# Reading an antibody interface against a TPM domain

The target was a TPM domain-containing protein from unclassified Candidatus Omnitrophota, possibly just one domain of it. The binder was an antibody Fv with a heavy chain (HC) and a light chain (LC), each numbered sequentially. All structures and binding effects described here were computed, not measured.

Target sequence: MVKYLDKNSEAEVTAAIRRAEHKTSGEIRVHLRRKCKGDVFEAARKIFHKLRMHKTKHRNAVLIYVALDSRQFAVLGDRGIHEKVGDLFWKETRDKMKSLFSQARVKEAIVAGVMDAGEKLKYYFPTEKADKNELSDTITAD

Starting design: VH: EVQLEQSGAELMKPGASVKISCKATGYKFTWYTIEWIKQRPGHSLEWIGEIDLFYDTDYYNEKVKGKVTFTADASSNTAYMQLSSLTSEDSAVYYCAREDGGDMYWGQGTTLTVSS VL: DIELTQSPATLSVTPGDSVSLSCRASQSVKDSLHWYQQKSHESPRLLIKYASESISGIPSRFSGSGSGTDFTLSINSVETEDFGVYFCQQIYKGHDTFGGGTKLDIK

The starting design sat against a surface rich in positive charge. HC CDR-H2 lay along the helix carrying target Arg45, Phe48 and His49, while CDR-H1 and CDR-H3 met target Arg79. Acidic side chains from the two antibody chains formed salt bridges with a target loop bearing Arg52, Lys55, Lys57 and Arg59.

## 1. LC Tyr92His/Gly94Ala

In CDR-L3, LC Tyr92 grazed target Glu134 and Ser136, and the backbone of LC Gly94 hydrogen-bonded to target Arg52. The pair of swaps was predicted to be harmless but no improvement, so the starting design stayed.

His92 remained peripheral and Ala94 kept the backbone bond, although HC Tyr59 lost contact with target Arg52. A backbone bond needs no particular side chain, which may explain the tolerance.

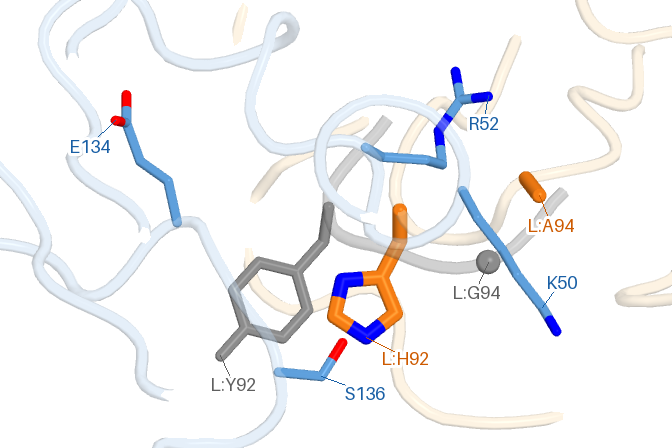
LC Tyr92His/Gly94Ala near target Arg52, Glu134 and Ser136, with old side chains in gray, new ones in orange and target residues in blue. Each close-up shows one of several predicted models, with close polar atoms joined by dashes; the text counts only contacts that most of the models share.

## 2. LC Lys93Gln

LC Lys93, also in CDR-L3, brushed target Arg52 and Ser136. Exchanging it for glutamine left predicted binding about level, and the mutant was set aside.

Gln93 retained only a faint contact with Ser136. Removing a positive charge near an arginine can relieve repulsion, but this residue was probably too marginal to matter.

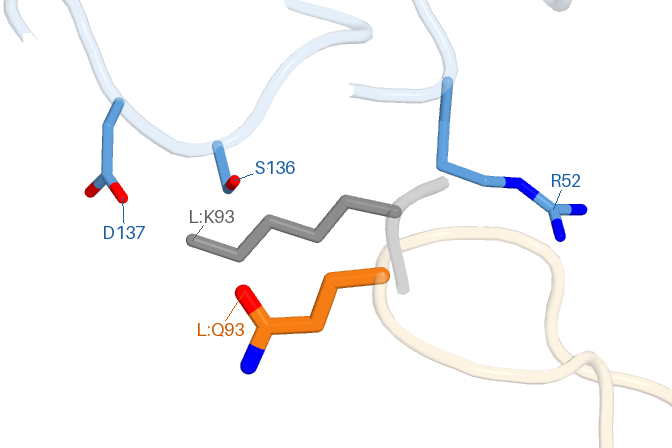
LC Lys93Gln beside target Arg52, Ser136 and Asp137.

## 3. HC Tyr55Met

HC Tyr55 in CDR-H2 rested against target Arg45, Phe48 and Leu76 and hydrogen-bonded to the backbone of Gly77. The methionine swap was predicted to boost binding, and this mutant became the best design so far.

Met55 gave up the Gly77 bond but kept the other neighbors, reached target Asp78 and bonded to Arg45 through its backbone. HC Glu50 settled against target His49 and HC Phe54 against Asp78, while HC Thr57 lost its backbone bond to His49. A flexible, nonpolar side chain may have fitted this patch better than a rigid ring.

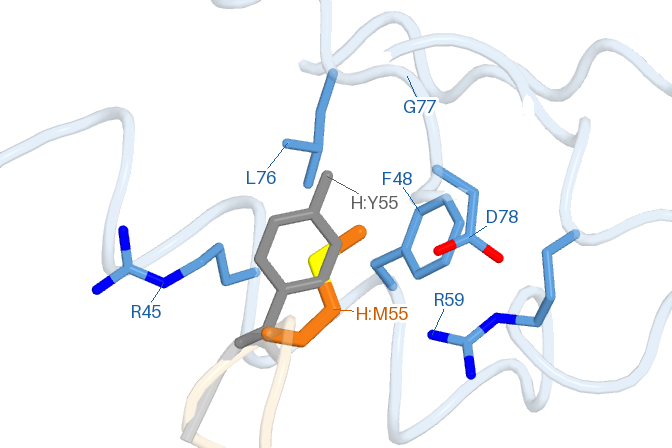
HC Tyr55Met among target Arg45, Phe48, Leu76, Gly77 and Asp78.

## 4. LC Lys93Gln

This swap was tried again with HC Met55 in place, where LC Lys93 had no consistent target contact. The mutant performed much like the best design so far in silico and was not kept.

Gln93 found no partner either, consistent with a position at the fringe of the interface.

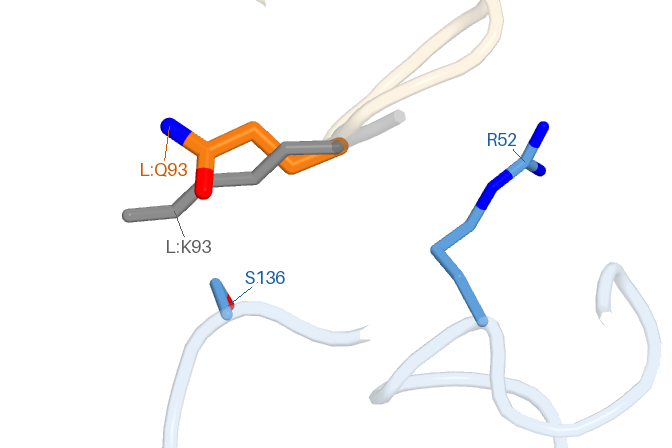
LC Lys93Gln with target Arg52 and Ser136.

## 5. HC Glu35Asp/Tyr59Phe

HC Glu35 in CDR-H1 formed a salt bridge with target Lys55, and HC Tyr59 in CDR-H2 leaned on target His49 and Arg52. Together the swaps were predicted to be neutral, and neither was carried forward.

The shorter Asp35 only grazed Lys55, Phe59 preserved the ring contacts, and HC Thr57 lost its hydrogen bond to His49. Other acidic residues around Lys55 may have cushioned the change, and the tyrosine hydroxyl appeared dispensable.

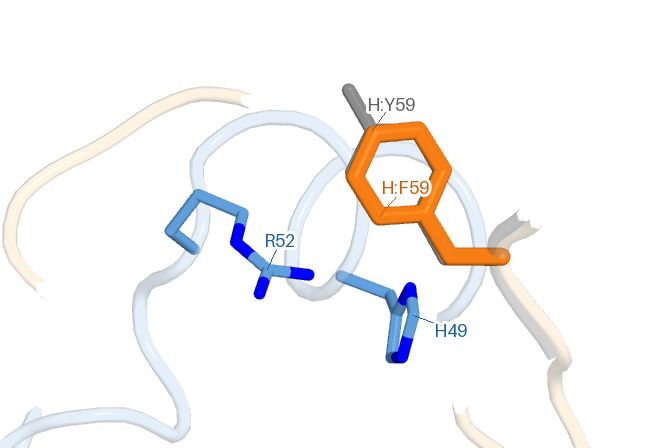
HC Tyr59Phe against target His49 and Arg52.

## 6. HC Tyr32Leu/LC Tyr50Asp

HC Tyr32 in CDR-H1 lay against target Arg79, and LC Tyr50 in CDR-L2 against target Lys57. Replacing both was predicted to destabilize the complex severely, and the mutant was discarded.

Neither new residue held a lasting contact, even though aspartate complements lysine in charge. Aromatic faces suit long, cationic side chains, and the smaller replacements probably could not reach them. How the damage divided between the swaps was unresolved.

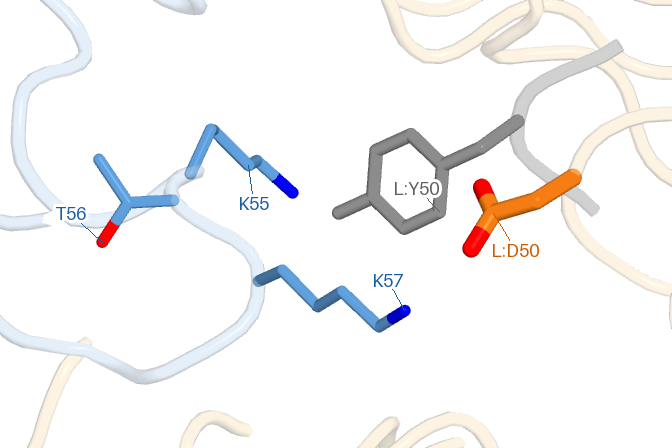
LC Tyr50Asp near target Lys55, Thr56 and Lys57.

## 7. HC Asp52Gly

HC Asp52 in CDR-H2 made a salt bridge with target Arg59. The glycine mutant underperformed the best design so far in silico and was dropped.

Gly52 merely brushed target His49. HC Asp100 took up a salt bridge with Arg59, while HC Met55 lost target Asp78. Leaving no side chain here likely removed support that this rearrangement could not replace.

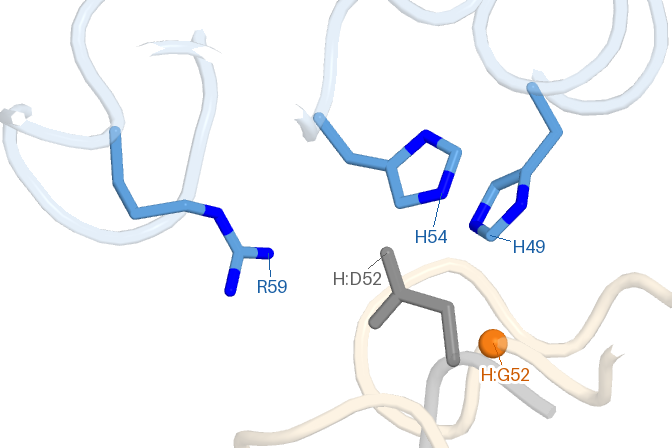
HC Asp52Gly with target His49, His54 and Arg59.

## 8. HC Phe54Asn

HC Phe54 in CDR-H2 nestled against target Asp78, Arg79 and His82. Asparagine was predicted to be very harmful and was rejected.

The mutant could not be placed reliably on the target, so its contacts could not be read. A small polar amide presumably could not replace the broad surface of the ring.

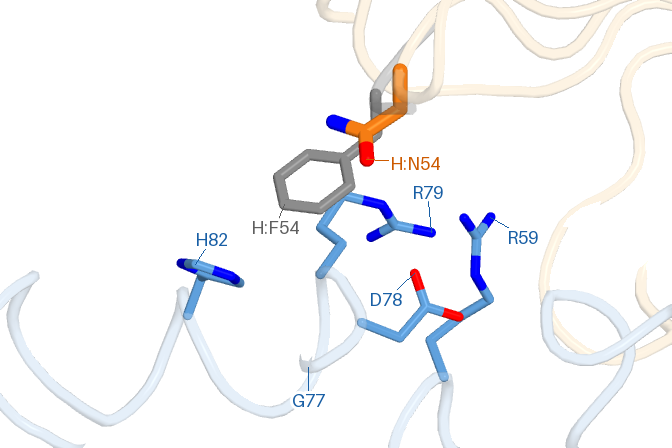
HC Phe54Asn near target Asp78, Arg79 and His82.

## 9. HC Asp100Pro

In CDR-H3, HC Asp100 formed a salt bridge with target Arg79. Proline was predicted to diminish binding, so the aspartate stayed.

Pro100 made no persistent target contact. Losing the negative charge was a likely cause, although proline may also have constrained the loop.

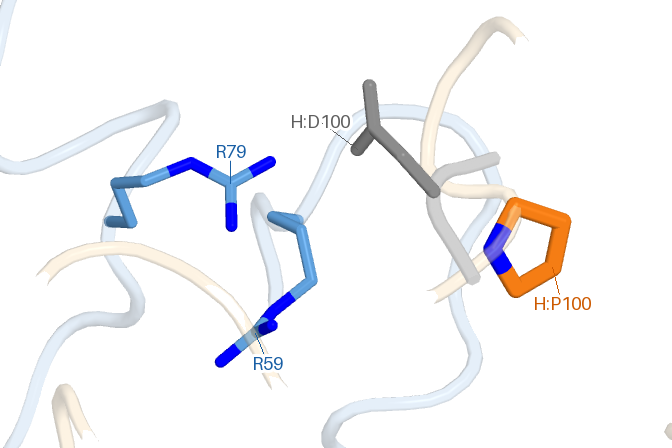
HC Asp100Pro beside target Arg59 and Arg79.

## 10. HC Asp100Tyr

The same HC Asp100, still paired with target Arg79, was next changed to tyrosine. This mutant underperformed by a wide margin in silico and was not kept.

Tyr100 lay against target Arg59 and Arg79 and hydrogen-bonded to Arg79 and Glu83, so the contacts alone did not explain the large drop. Together with the proline result, it suggested that a negative charge mattered more here than added surface.

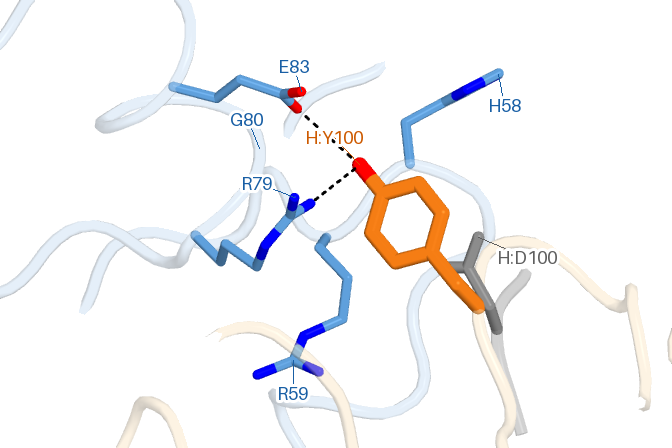
HC Asp100Tyr among target Arg59, Arg79 and Glu83.

## 11. HC Trp31Ala/Asp58Gln

HC Trp31 in CDR-H1 covered target Arg79, His82 and Glu83 and bonded to Arg79 through its backbone, while HC Asp58 in CDR-H2 skimmed target His49. The double swap was predicted to be harmless, with no gain, and the best design so far stood.

Ala31 kept only the backbone bond, and Gln58 had no regular partner. The large indole apparently added little, unless the second swap offset its loss.

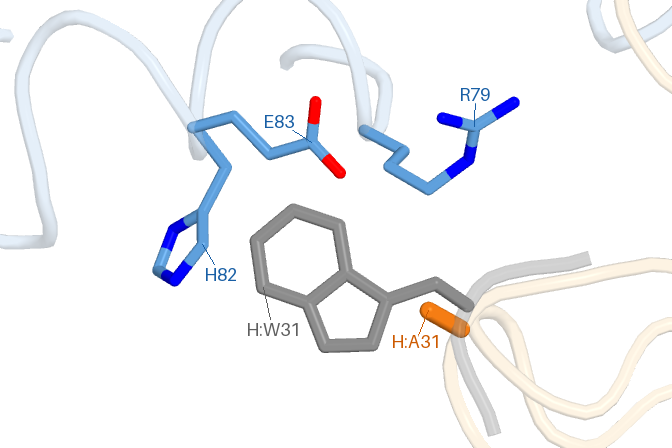
HC Trp31Ala near target Arg79, His82 and Glu83.

## 12. HC Asp52Tyr/LC Gly94Ala

HC Asp52 held its salt bridge with target Arg59, and LC Gly94 its backbone bond to target Arg52. The combined swaps were predicted to stabilize the complex greatly, and both entered the new best design so far.

Tyr52 pressed against target His54 and Asp78 and hydrogen-bonded to Arg59 and Asp78. HC Asp100 gained a salt bridge with Arg59, HC Met55 lost Asp78, and LC Ala94 kept the backbone bond. The tyrosine may have filled space while Asp100 supplied the charge pairing, but neither swap was tested alone, so the gain belonged to the pair.

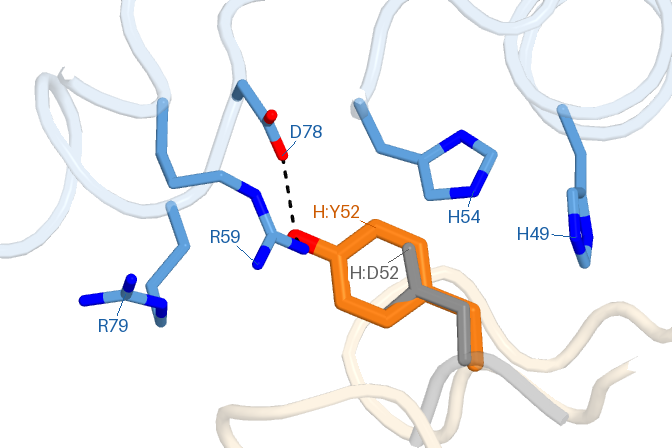
HC Asp52Tyr among target His54, Arg59 and Asp78.

## 13. HC Tyr52Arg/LC Ile91Val

HC Tyr52 engaged target His54, Arg59 and Asp78, while LC Ile91 in CDR-L3 lightly touched target Lys55. These swaps were predicted to diminish binding sharply and were abandoned.

No trustworthy binding arrangement emerged. An arginine near target Arg59 could have been repelled, though a contribution from Val91 could not be excluded.

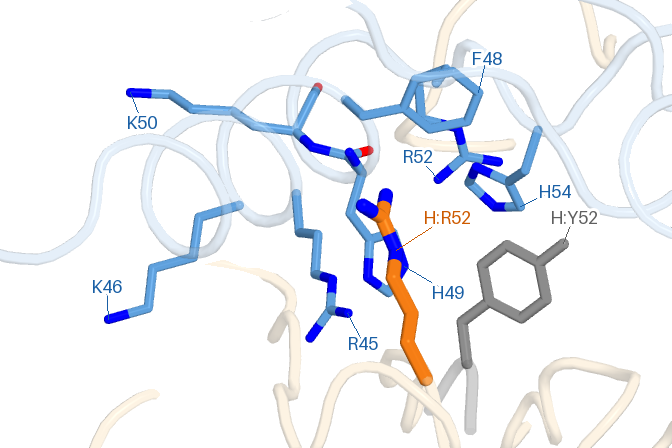
HC Tyr52Arg, with the mutant laid onto the earlier design's pose, near target Phe48, His49, Arg52 and His54.

## 14. HC Tyr59Pro

HC Tyr59 in CDR-H2 now rested only on target His49. Proline was predicted to be harmful and was not adopted.

Pro59 had no stable target contact, although HC Thr33 gained a hydrogen bond to target Arg59 and HC Met55 regained Asp78. Since phenylalanine had been tolerated in mutant 5, the lost aromatic ring or a distorted backbone was the probable cause.

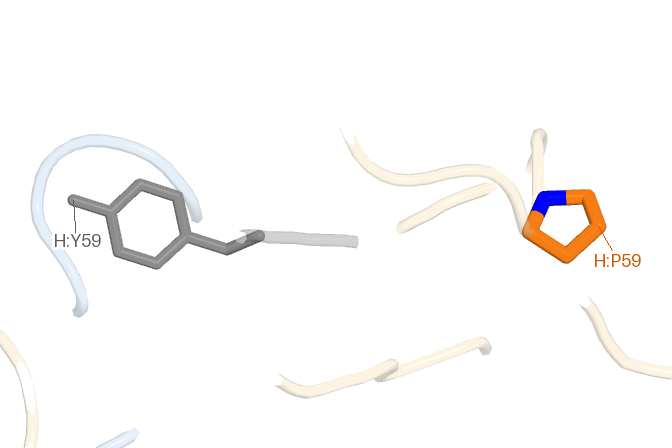
HC Tyr59Pro, with the old binder laid onto the new pose and no target residue close enough to be drawn.

## What the target wants from a binder

The best design overall was mutant 12, carrying HC Asp52Tyr/Tyr55Met and LC Gly94Ala. It far outperformed the starting design in silico, although its modelled interface was only moderately certain.

Final design: VH: EVQLEQSGAELMKPGASVKISCKATGYKFTWYTIEWIKQRPGHSLEWIGEIYLFMDTDYYNEKVKGKVTFTADASSNTAYMQLSSLTSEDSAVYYCAREDGGDMYWGQGTTLTVSS VL: DIELTQSPATLSVTPGDSVSLSCRASQSVKDSLHWYQQKSHESPRLLIKYASESISGIPSRFSGSGSGTDFTLSINSVETEDFGVYFCQQIYKAHDTFGGGTKLDIK

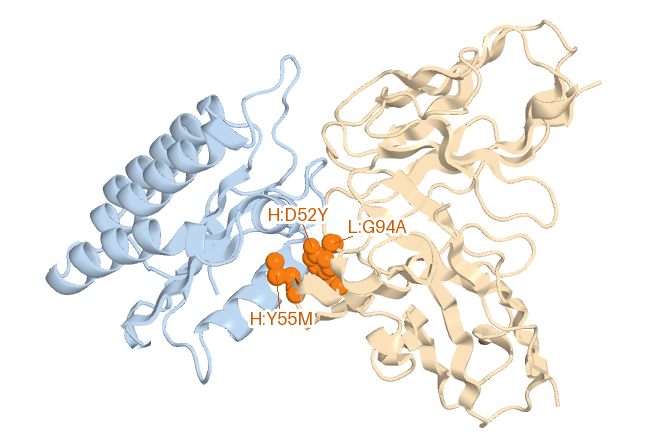
The whole final complex, with the target in pale blue, the binder in pale orange and side chains that differ from the start as orange spheres.

The predictions favored a close-fitting HC CDR-H2: flexible Met55 against target Arg45 and Phe48, aromatic Phe54 against Asp78, Arg79 and His82, and an aromatic ring at position 59 against His49. They also favored HC Tyr52, bonding to target Arg59 and Asp78, in combination with LC Ala94.

Around that core, the models favored acidic HC Asp100 for target Arg59 and Arg79, and keeping the pair of HC Tyr32 and LC Tyr50 against target Arg79 and Lys57. HC Glu50 and LC Glu53 and Asp96 also paired with the basic loop, but were never varied. HC positions 31, 35 and 58 and LC positions 92 and 93 tolerated the swaps tried.

The predictions argued against glycine and possibly arginine at HC 52, a small polar residue at HC 54, proline at HC 59, and giving up the charge at HC 100, even for a side chain that touched more of the target.